# Substitutions in a minibinder against a DUF2147 protein

The target is a DUF2147 domain-containing protein from Xanthomonadaceae.

Target sequence: MKLSKWVLLLGLLPAVAFAQSGPTGRWKTIDDETGRAKSIVEIRQLDDGSLSGTVVEILQSDRGPNPTCDRCTGANKDKPIQGMTILWGLRADGTNAWAGGTILDPSKGKTYRSKAQLIDNNRLGVSGCVAFICREQVWQRE

Starting binder sequence: QELTPEEKKLQSQFFDDLDANGYPSADDDDDDGDNEESYKKIKKYLKLILKYYKKFIKLKKKQ

Co-folded model of the target and the binder:
């Protein structure tokens, strides 16, 4: 039986270098004061078109390797921060901008209105707002 | 839109005062909803926001 010749060319898929673009993907959250990455948040677009961000990894924690949201209320009370959705409801609002969302600060257990701006392919400005005053953090693509 | 150092300081003070007063509230609005304590918390929250709005306006006019 001479079938071996048909199988020989499993080869050479070209090496395709992908640059991740847009707001989705894995983002390091950066402490404004220290410049250090605290966690990795994965942003996905949901079926309804909104952006959702989930903490997939803890990089630094003063409260041990598995911190919980002790100050949260409701469903997040005392839950592990790793695996927690902390950003949701962002919808497109102009070029490379999203608004109308909510961000949870799991260290304080507090939520803020949120907006985001893709500064460039590797930097996402994520803001928490109260009334007219916003505080922006720049997250860095992993 | 880059904030001046004075604006950044005022922003930091605003968020610090919110935290010190328990705002934004982590409570879902009370299930009861209609008591004097809830009304007082909302008034205090709005007064704090107005306080800082006035400070930002004054700071902008000086610059």
């Amino acid at each position: 039986m001479k079938l071996s010749k048909w199988v020989l060319l499993l080869g050479l898929l070209p090496a395709v270098a992908f640059a991740q673009s847009g707001p989705t993907g894995r983002w390091k959250t950066i402490d404004d004061e220290t410049g250090r990455a605290k966690s990795i948040v994965e942003i996905r677009q949901l079926d309804d078109g909104s952006l959702s961000g989930t903490v997939v990894e803890i990089l630094q924690s003063d409260r041990g390797p598995n911190p919980t949201c002790d100050r949260c209320t409701g469903a997040n009370k005392d839950k592990p921060i790793q695996g927690m959705t902390i950003l949701w409801g962002l919808r497109a609002d102009g070029t490379n901008a999203w608004a109308g969302g909510t961000i949870l600060d799991p260290s304080k257990g507090k939520t803020y209105r949120s907006k985001a701006q893709l500064i460039d392919n590797n930097r996402l400005g994520v803001s928490g707002c109260v009334a007219f005053i916003c505080r922006e953090q720049v997250w860095q693509r992993e | 839109q880059e904030l001046t150092p004075e604006e950044k300081k005022l922003q930091s003070q605003f968020f610090d005062d919110l935290d010190a007063n328990g705002y934004p509230s982590a409570d879902d609005d009370d299930d009861d909803g209609d008591n004097e304590e809830s009304y007082k918390k909302i008034k205090k929250y709005l007064k704090l926001i107005l306080k800082y709005y006035k400070k930002f306006i004054k700071l902008k006019k000086k610059q």

Every structure here is a computed model, and every binding outcome is a prediction drawn from it rather than a measurement.

## 1. D19L

The starting binder is the first reference. Its Asp19, in helix 1, forms a salt bridge with target Lys108. Is the D19L mutant predicted to be better, worse or tied?

Far worse. The mutant cannot be placed reliably on the target. Leucine has no charge to pair with lysine, and in this starting sequence that pairing may help hold the binder in position.

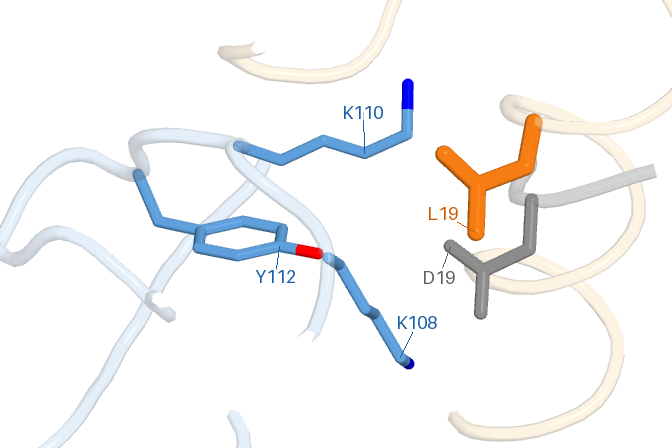
D19L laid onto the reference pose, with the old side chain in gray, the new one in orange, and target Lys108, Lys110 and Tyr112 in blue. Dashes in these pictures mark polar contacts in a single prediction; some don't hold up in repeat predictions, and the text doesn't count them.

## 2. Q11I/S12N/D19L

In binder helix 1, Gln11 hydrogen-bonds to the backbone of target Cys134 and touches target Arg135, Ser12 has no lasting contact, and Asp19 pairs with target Lys108. Does Q11I/S12N/D19L make the binder less effective?

No, it is predicted to bind more effectively, and it becomes the reference. Ile11 rests against target Arg135, Asn12 hydrogen-bonds to that arginine, and Leu19 lies against target Lys108 and Lys110. The binder's loop also engages: Tyr23 and Ala26 make backbone hydrogen bonds to target Lys110 and Thr111, respectively, and Ser25 touches that threonine. Since D19L alone fares badly, one or both of its companions probably supply an anchor that lets leucine use the lysines' hydrocarbon stems.

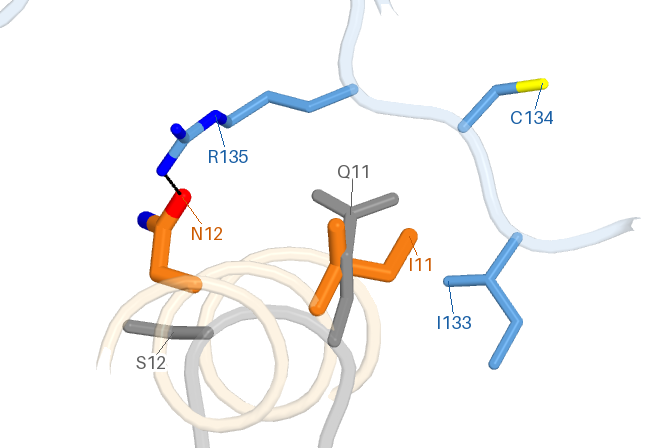
Q11I and S12N beside target Ile133, Cys134 and Arg135.

## 3. F14M/F15V/L19D

In binder helix 1, Phe14 touches target Val130 and Ile133, while Phe15 spans target Tyr112, Ile133, Cys134 and Arg135. Leu19 meets the two target lysines. Is F14M/F15V/L19D worth synthesizing for tighter binding?

No, it is predicted to bind worse. Asp19 forms salt bridges with both lysines and a hydrogen bond with target Tyr112, and binder Asp16 pairs with target Lys108. However, Met14 keeps only target Ile133, and Val15 reaches only target Tyr112 and Val130. The added polar contacts apparently cannot make up for the lost nonpolar packing.

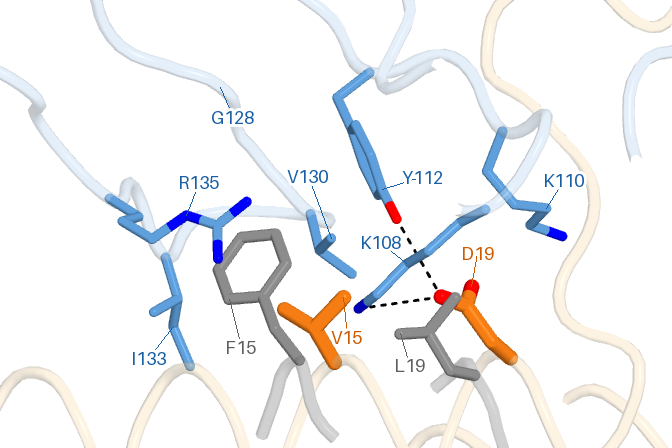
F15V and L19D with target residues including Lys108, Lys110, Tyr112 and Val130.

## 4. F14H/D27N/I49L

The binder's Phe14 covers target Val130 and Ile133, its loop residue Asp27 touches target Thr111, and its Ile49, in helix 2, meets target Ala131 and Phe132. What is the expected outcome of F14H/D27N/I49L relative to the reference?

Binding is expected to be severely impaired, and no dependable bound arrangement emerges. A polar histidine plausibly suits valine and isoleucine poorly, though the other substitutions may share the blame.

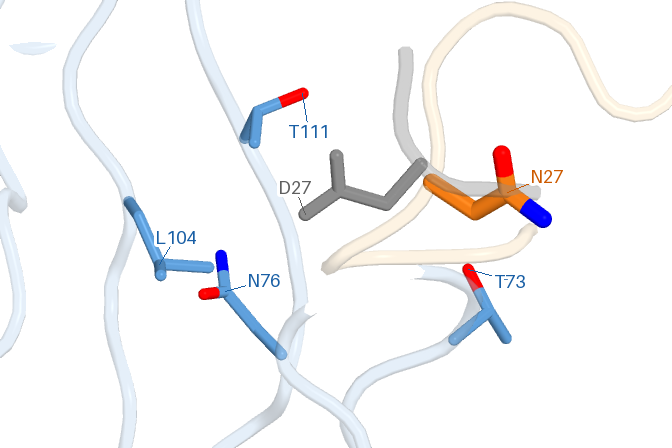
D27N laid onto the reference pose near target Thr73, Asn76, Leu104 and Thr111.

## 5. T4S

Binder Thr4 sits in the loop before helix 1 and makes no steady contact with the target. Does T4S weaken or strengthen binding?

Neither; predicted binding is about level, and the reference stays. Ser4 also lacks a regular partner, so the missing methyl group probably matters little to the interface.

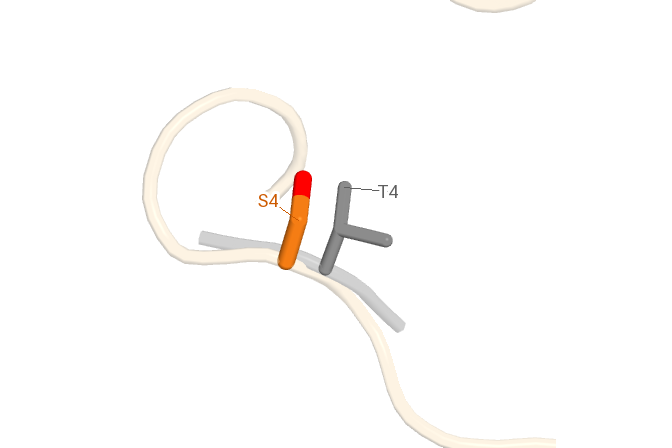
T4S, with no target residue near enough to draw.

## 6. D28L

Asp28, in the binder's loop between the helices, only grazes target Thr73. Should D28L be tagged better, worse or a tie?

Roughly a tie in predicted binding, so Asp28 stays. Leu28 finds no consistent contact. A hydrophobic side chain presumably gains little without a surface to bury itself against.

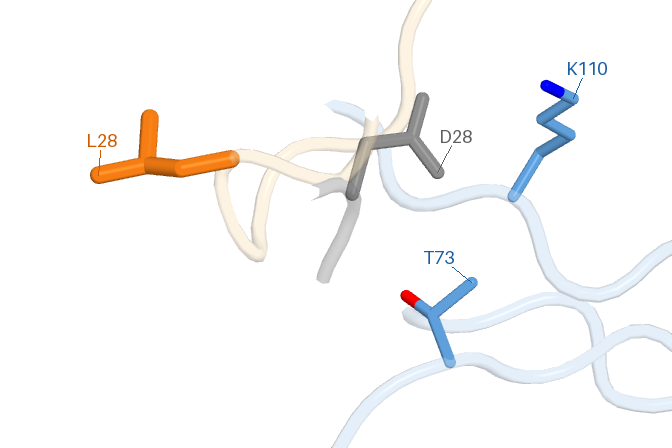
D28L near target Thr73 and Lys110.

## 7. I11Q/K43L

Binder Ile11 leans on target Arg135, while binder Lys43, in helix 2, has no stable contact. Does I11Q/K43L render the binder less effective?

Yes, it is predicted to bind less effectively. The pose shifts, with Gln11 against target Cys134 and binder Lys8 and Asn12 engaging target Glu136. Asn12 loses its hydrogen bond to target Arg135, and binder Phe14 and Leu18 come away from target Val130. This suggests that Ile11 helps keep helix 1 aligned on the hydrophobic patch, although an effect of K43L cannot be excluded.

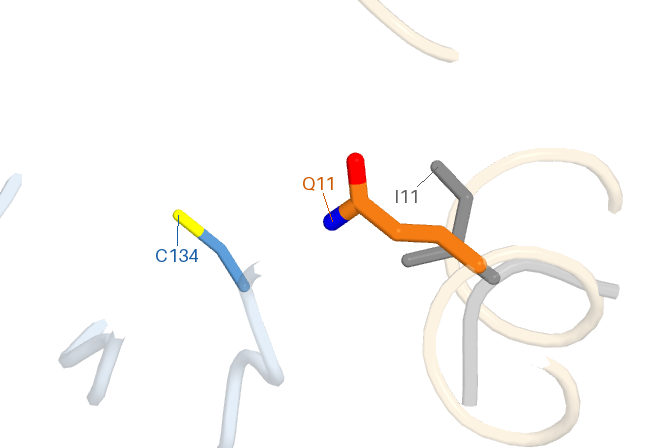
I11Q beside target Cys134, with the old binder laid onto the new pose.

## 8. F14M/F15V/I49Y

Binder Phe14 and Phe15 together cover target Tyr112, Val130 and Ile133 through Arg135, and binder Ile49 touches target Ala131 and Phe132. If tighter binding is the goal, is F14M/F15V/I49Y worth making?

No, it is predicted to bind far worse, with no convincing placement. The same phenylalanine replacements still allow a pose in mutant 3, so the bulky tyrosine, the absence of that mutant's Asp19 salt bridges, or both may deepen the loss.

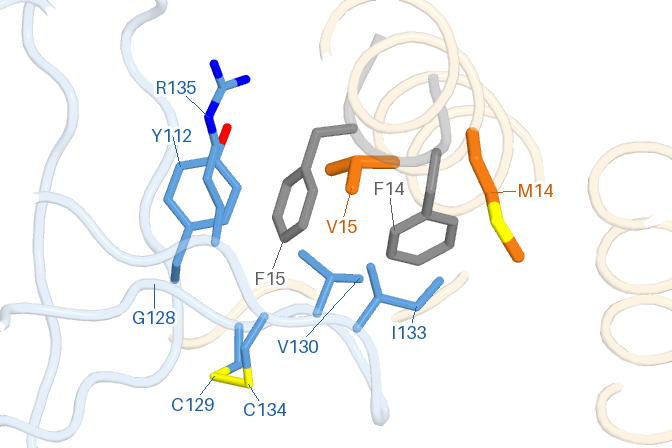
F14M and F15V with target residues including Tyr112, Val130, Ile133 and Arg135.

## 9. A26T/D28S/I49M

On the binder, Ala26 makes a backbone hydrogen bond to target Thr111, Asp28 brushes target Thr73, and Ile49 sits against target Ala131 and Phe132. How is A26T/D28S/I49M expected to compare with the reference?

Binding is expected to be impaired. Thr26 loses the hydrogen bond and only skims the target, Ser28 holds no contact, and binder Ser25 leaves target Thr111. Met49 keeps target Ala131 but loses Phe132. Either the loosened loop or the reduced helix 2 packing could be responsible.

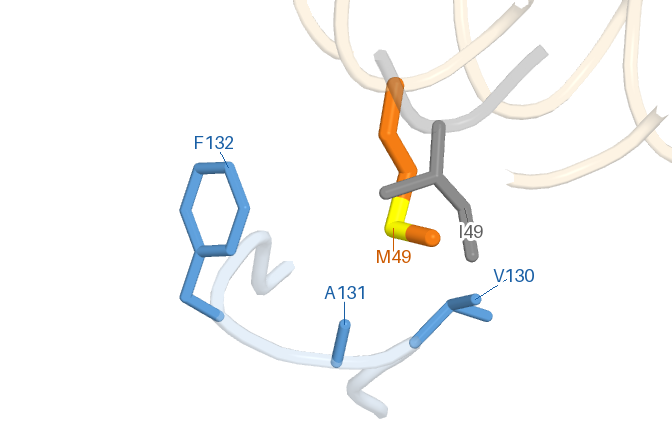
I49M beside target Val130, Ala131 and Phe132.

## 10. F15P/K41E/L48K

Binder Phe15 nestles among target Tyr112, Ile133, Cys134 and Arg135, while Lys41 and Leu48 in binder helix 2 have no regular target partners. Does F15P/K41E/L48K strengthen or weaken binding?

It greatly weakens predicted binding and leaves the pose uncertain. Proline removes the aromatic ring and tends to break helices, making it the likeliest cause, though the charge changes could also disturb the binder.

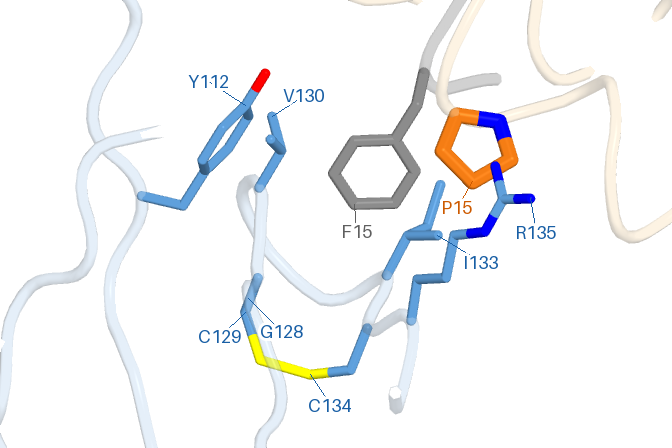
F15P with target Tyr112, Val130, Ile133, Arg135 and their neighbors.

## 11. F15L

Here only binder Phe15 changes, exchanging the ring that touches target Tyr112, Ile133, Cys134 and Arg135 for a branched aliphatic group. Is F15L better, worse or tied?

Far worse by prediction, and the binder finds no reliable seat. This single substitution isolates position 15 and suggests that hydrophobicity alone is insufficient. The site seems to need the reach and flat face of the ring.

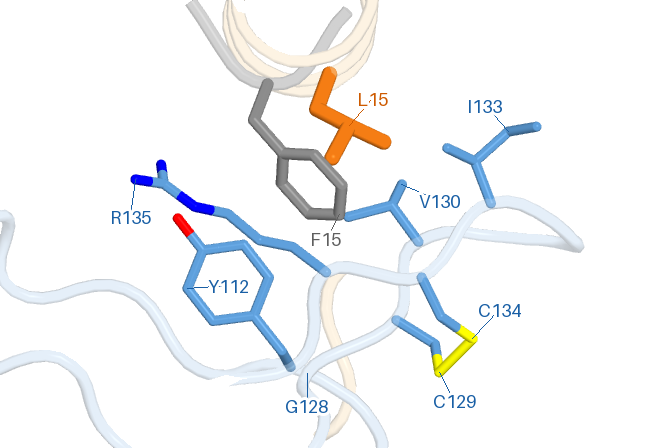
F15L among target residues including Tyr112, Ile133, Cys134 and Arg135.

## 12. F15S/L19Y

Binder Phe15 contacts target Tyr112 and Ile133 through Arg135, and binder Leu19 lies along target Lys108 and Lys110. Does F15S/L19Y make binding less effective?

Yes, it is predicted to be much less effective, with no trustworthy complex. Small, polar serine probably leaves the ring's site unfilled, and a tyrosine one helical turn away does not compensate.

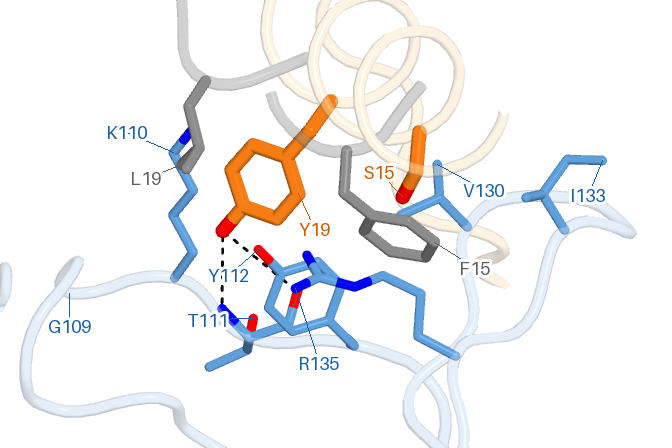
F15S and L19Y with target residues including Lys110, Tyr112, Val130 and Arg135.

## 13. K55L

Lys55, in binder helix 2, has no persistent contact with the target. Is K55L worth synthesizing for tighter binding?

Yes, likely so: predicted binding improves, and this mutant becomes the reference. Leu55 has no persistent contact either, so its contacts do not explain the gain. An indirect effect on helix 2 is possible.

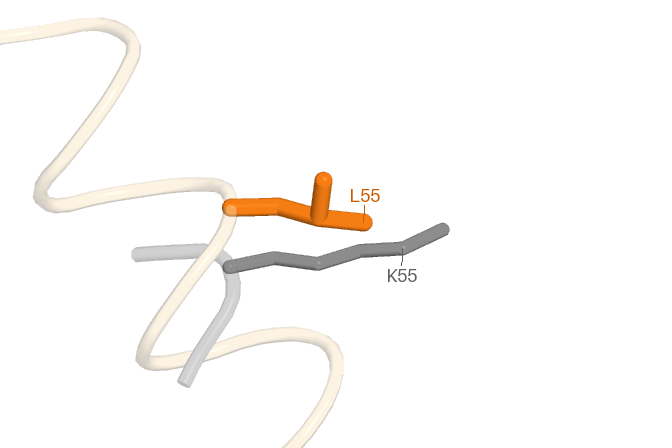
K55L, with no target residue close enough to show.

## 14. F14Y/D27E

Binder Phe14 rests on target Val130 and Ile133. In this reference, binder Asp27 touches target Thr111 and hydrogen-bonds to it through both backbone and side chain. What outcome is expected for F14Y/D27E?

Binding is expected to be impaired relative to the reference. Tyr14 keeps the packing and adds a hydrogen bond to the backbone of target Val130, but Glu27 touches the threonine without hydrogen bonds. Binder Leu55, Phe56 and Leu59 gain contact with target Ile133, while binder Ile49 and Tyr53 lose target Phe132. The longer acid may fit the loop poorly, or the rearranged helix 2 contacts may cost more than they return.

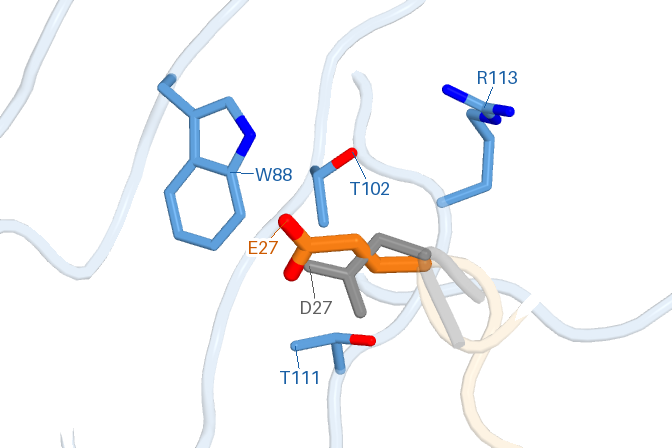
D27E near target Trp88, Thr102, Thr111 and Arg113.

## 15. F14L/L18K/D27L

In binder helix 1, Phe14 and Leu18 both touch target Val130, and Phe14 also reaches target Ile133. Binder Asp27 hydrogen-bonds to target Thr111. Does F14L/L18K/D27L weaken or strengthen binding?

It weakens predicted binding sharply, and no clear pose remains. The mutant shrinks a hydrophobic side chain, puts a charge beside the target's valine and removes a hydrogen-bonding group from the loop. Any of these could contribute.

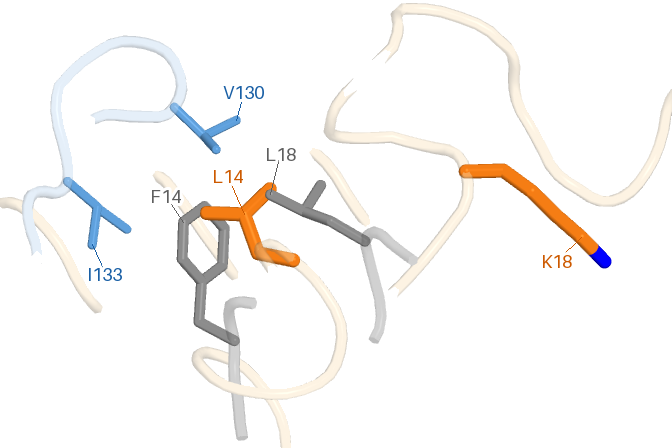
F14L and L18K beside target Val130 and Ile133.

## 16. F15V/Y23I

Binder Phe15 now touches target Val130 as well as Tyr112 and Ile133 through Arg135. Binder Tyr23, in the loop, meets the same valine and makes a backbone hydrogen bond to target Lys110. Which tag fits F15V/Y23I: better, worse or tie?

Worse, by a wide predicted margin, with no settled position on the target. Replacing both rings with shorter, branched side chains probably strips away packing around the valine.

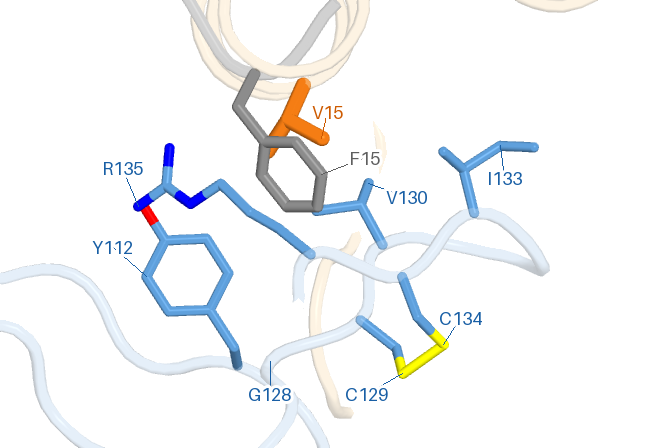
F15V with target Tyr112, Val130, Ile133, Arg135 and nearby residues.

## 17. F15M/D27E

Binder Phe15 fills the space by target Tyr112, Val130 and Ile133 through Arg135, while binder Asp27 hydrogen-bonds to target Thr111. Does F15M/D27E leave the binder less effective?

Yes, far less effective by prediction, and its placement is unreliable. Flexible methionine probably cannot stand in for a rigid ring. D27E also appears in the impaired mutant 14, so it may add to the loss.

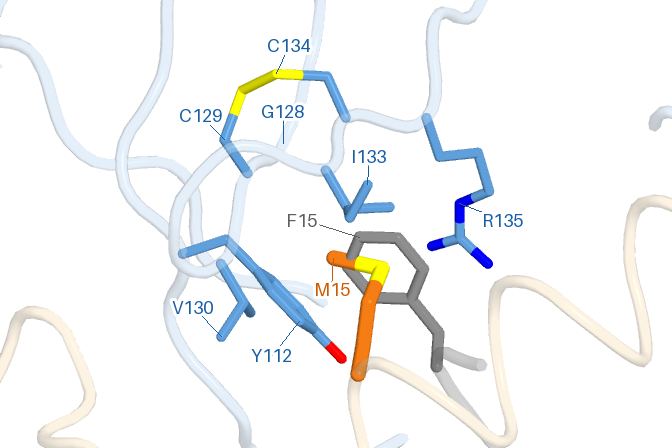
F15M beside target residues including Tyr112, Val130, Cys134 and Arg135.

## 18. Y45L/F56L

Tyr45 and Phe56, in binder helix 2, touch target Val130 and Ile133, respectively, in the starting design, but neither holds a steady contact in the reference. Is Y45L/F56L worth making for tighter binding?

Yes, it is predicted to bind better and becomes the reference. Leu56 packs against target Ile133, binder Asp27 gains contact with target Thr73, and Leu45 has no regular target partner. Leucine may fit beside the isoleucine more easily than phenylalanine does, but neither substitution is tested alone.

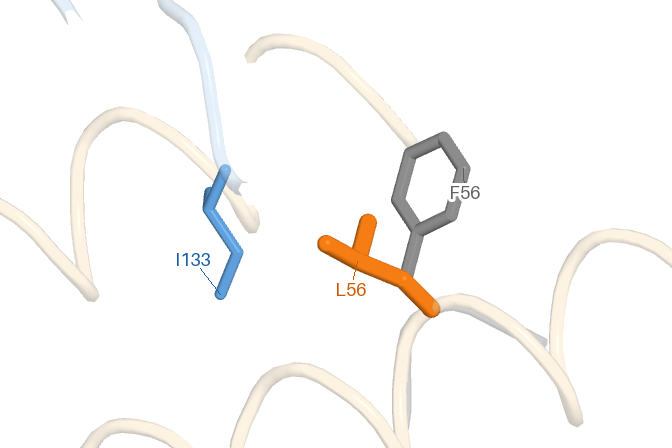
F56L beside target Ile133.

## What the target wants from a binder

The best design is mutant 18, which carries Q11I/S12N/D19L/Y45L/K55L/F56L. It is predicted to bind far better than the starting binder, and its interface is modeled with confidence.

Final sequence: QELTPEEKKLINQFFDDLLANGYPSADDDDDDGDNEESYKKIKKLLKLILKYYKLLIKLKKKQ

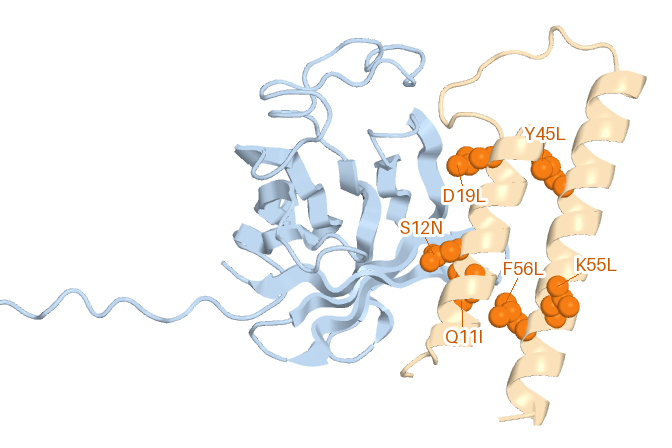
The whole final complex, with the target in pale blue, the binder in pale orange and the side chains that differ from the start as orange spheres.

Above all, the predictions favor phenylalanine at binder position 15, against target Tyr112, Val130 and Arg135. Every mutant that replaces it fares worse, including the single change to leucine. Around it they favor nonpolar cover for target Val130 through Ile133, supplied by binder Phe14, Leu18, Ile49, Tyr53 and Leu56, although Tyr53 is never varied and the others change only in combination.

On either side of this core, the predictions favor binder Ile11 and Asn12 against target Arg135, together with Leu19 along target Lys108 and Lys110. They also favor keeping the binder's loop from Tyr23 to Asp27, which packs and hydrogen-bonds along target Gly109 to Tyr112. Leucine at binder position 55 helps without a clear contact to explain it.

The changes to avoid, by these predictions, are smaller or helix-breaking residues at binder position 15 and Leu19 without the accompanying substitutions at 11 and 12. More tentatively, the models disfavor polar or charged residues at 14 and 18, replacements for Ile49, and substitutions that loosen the loop from target Thr111.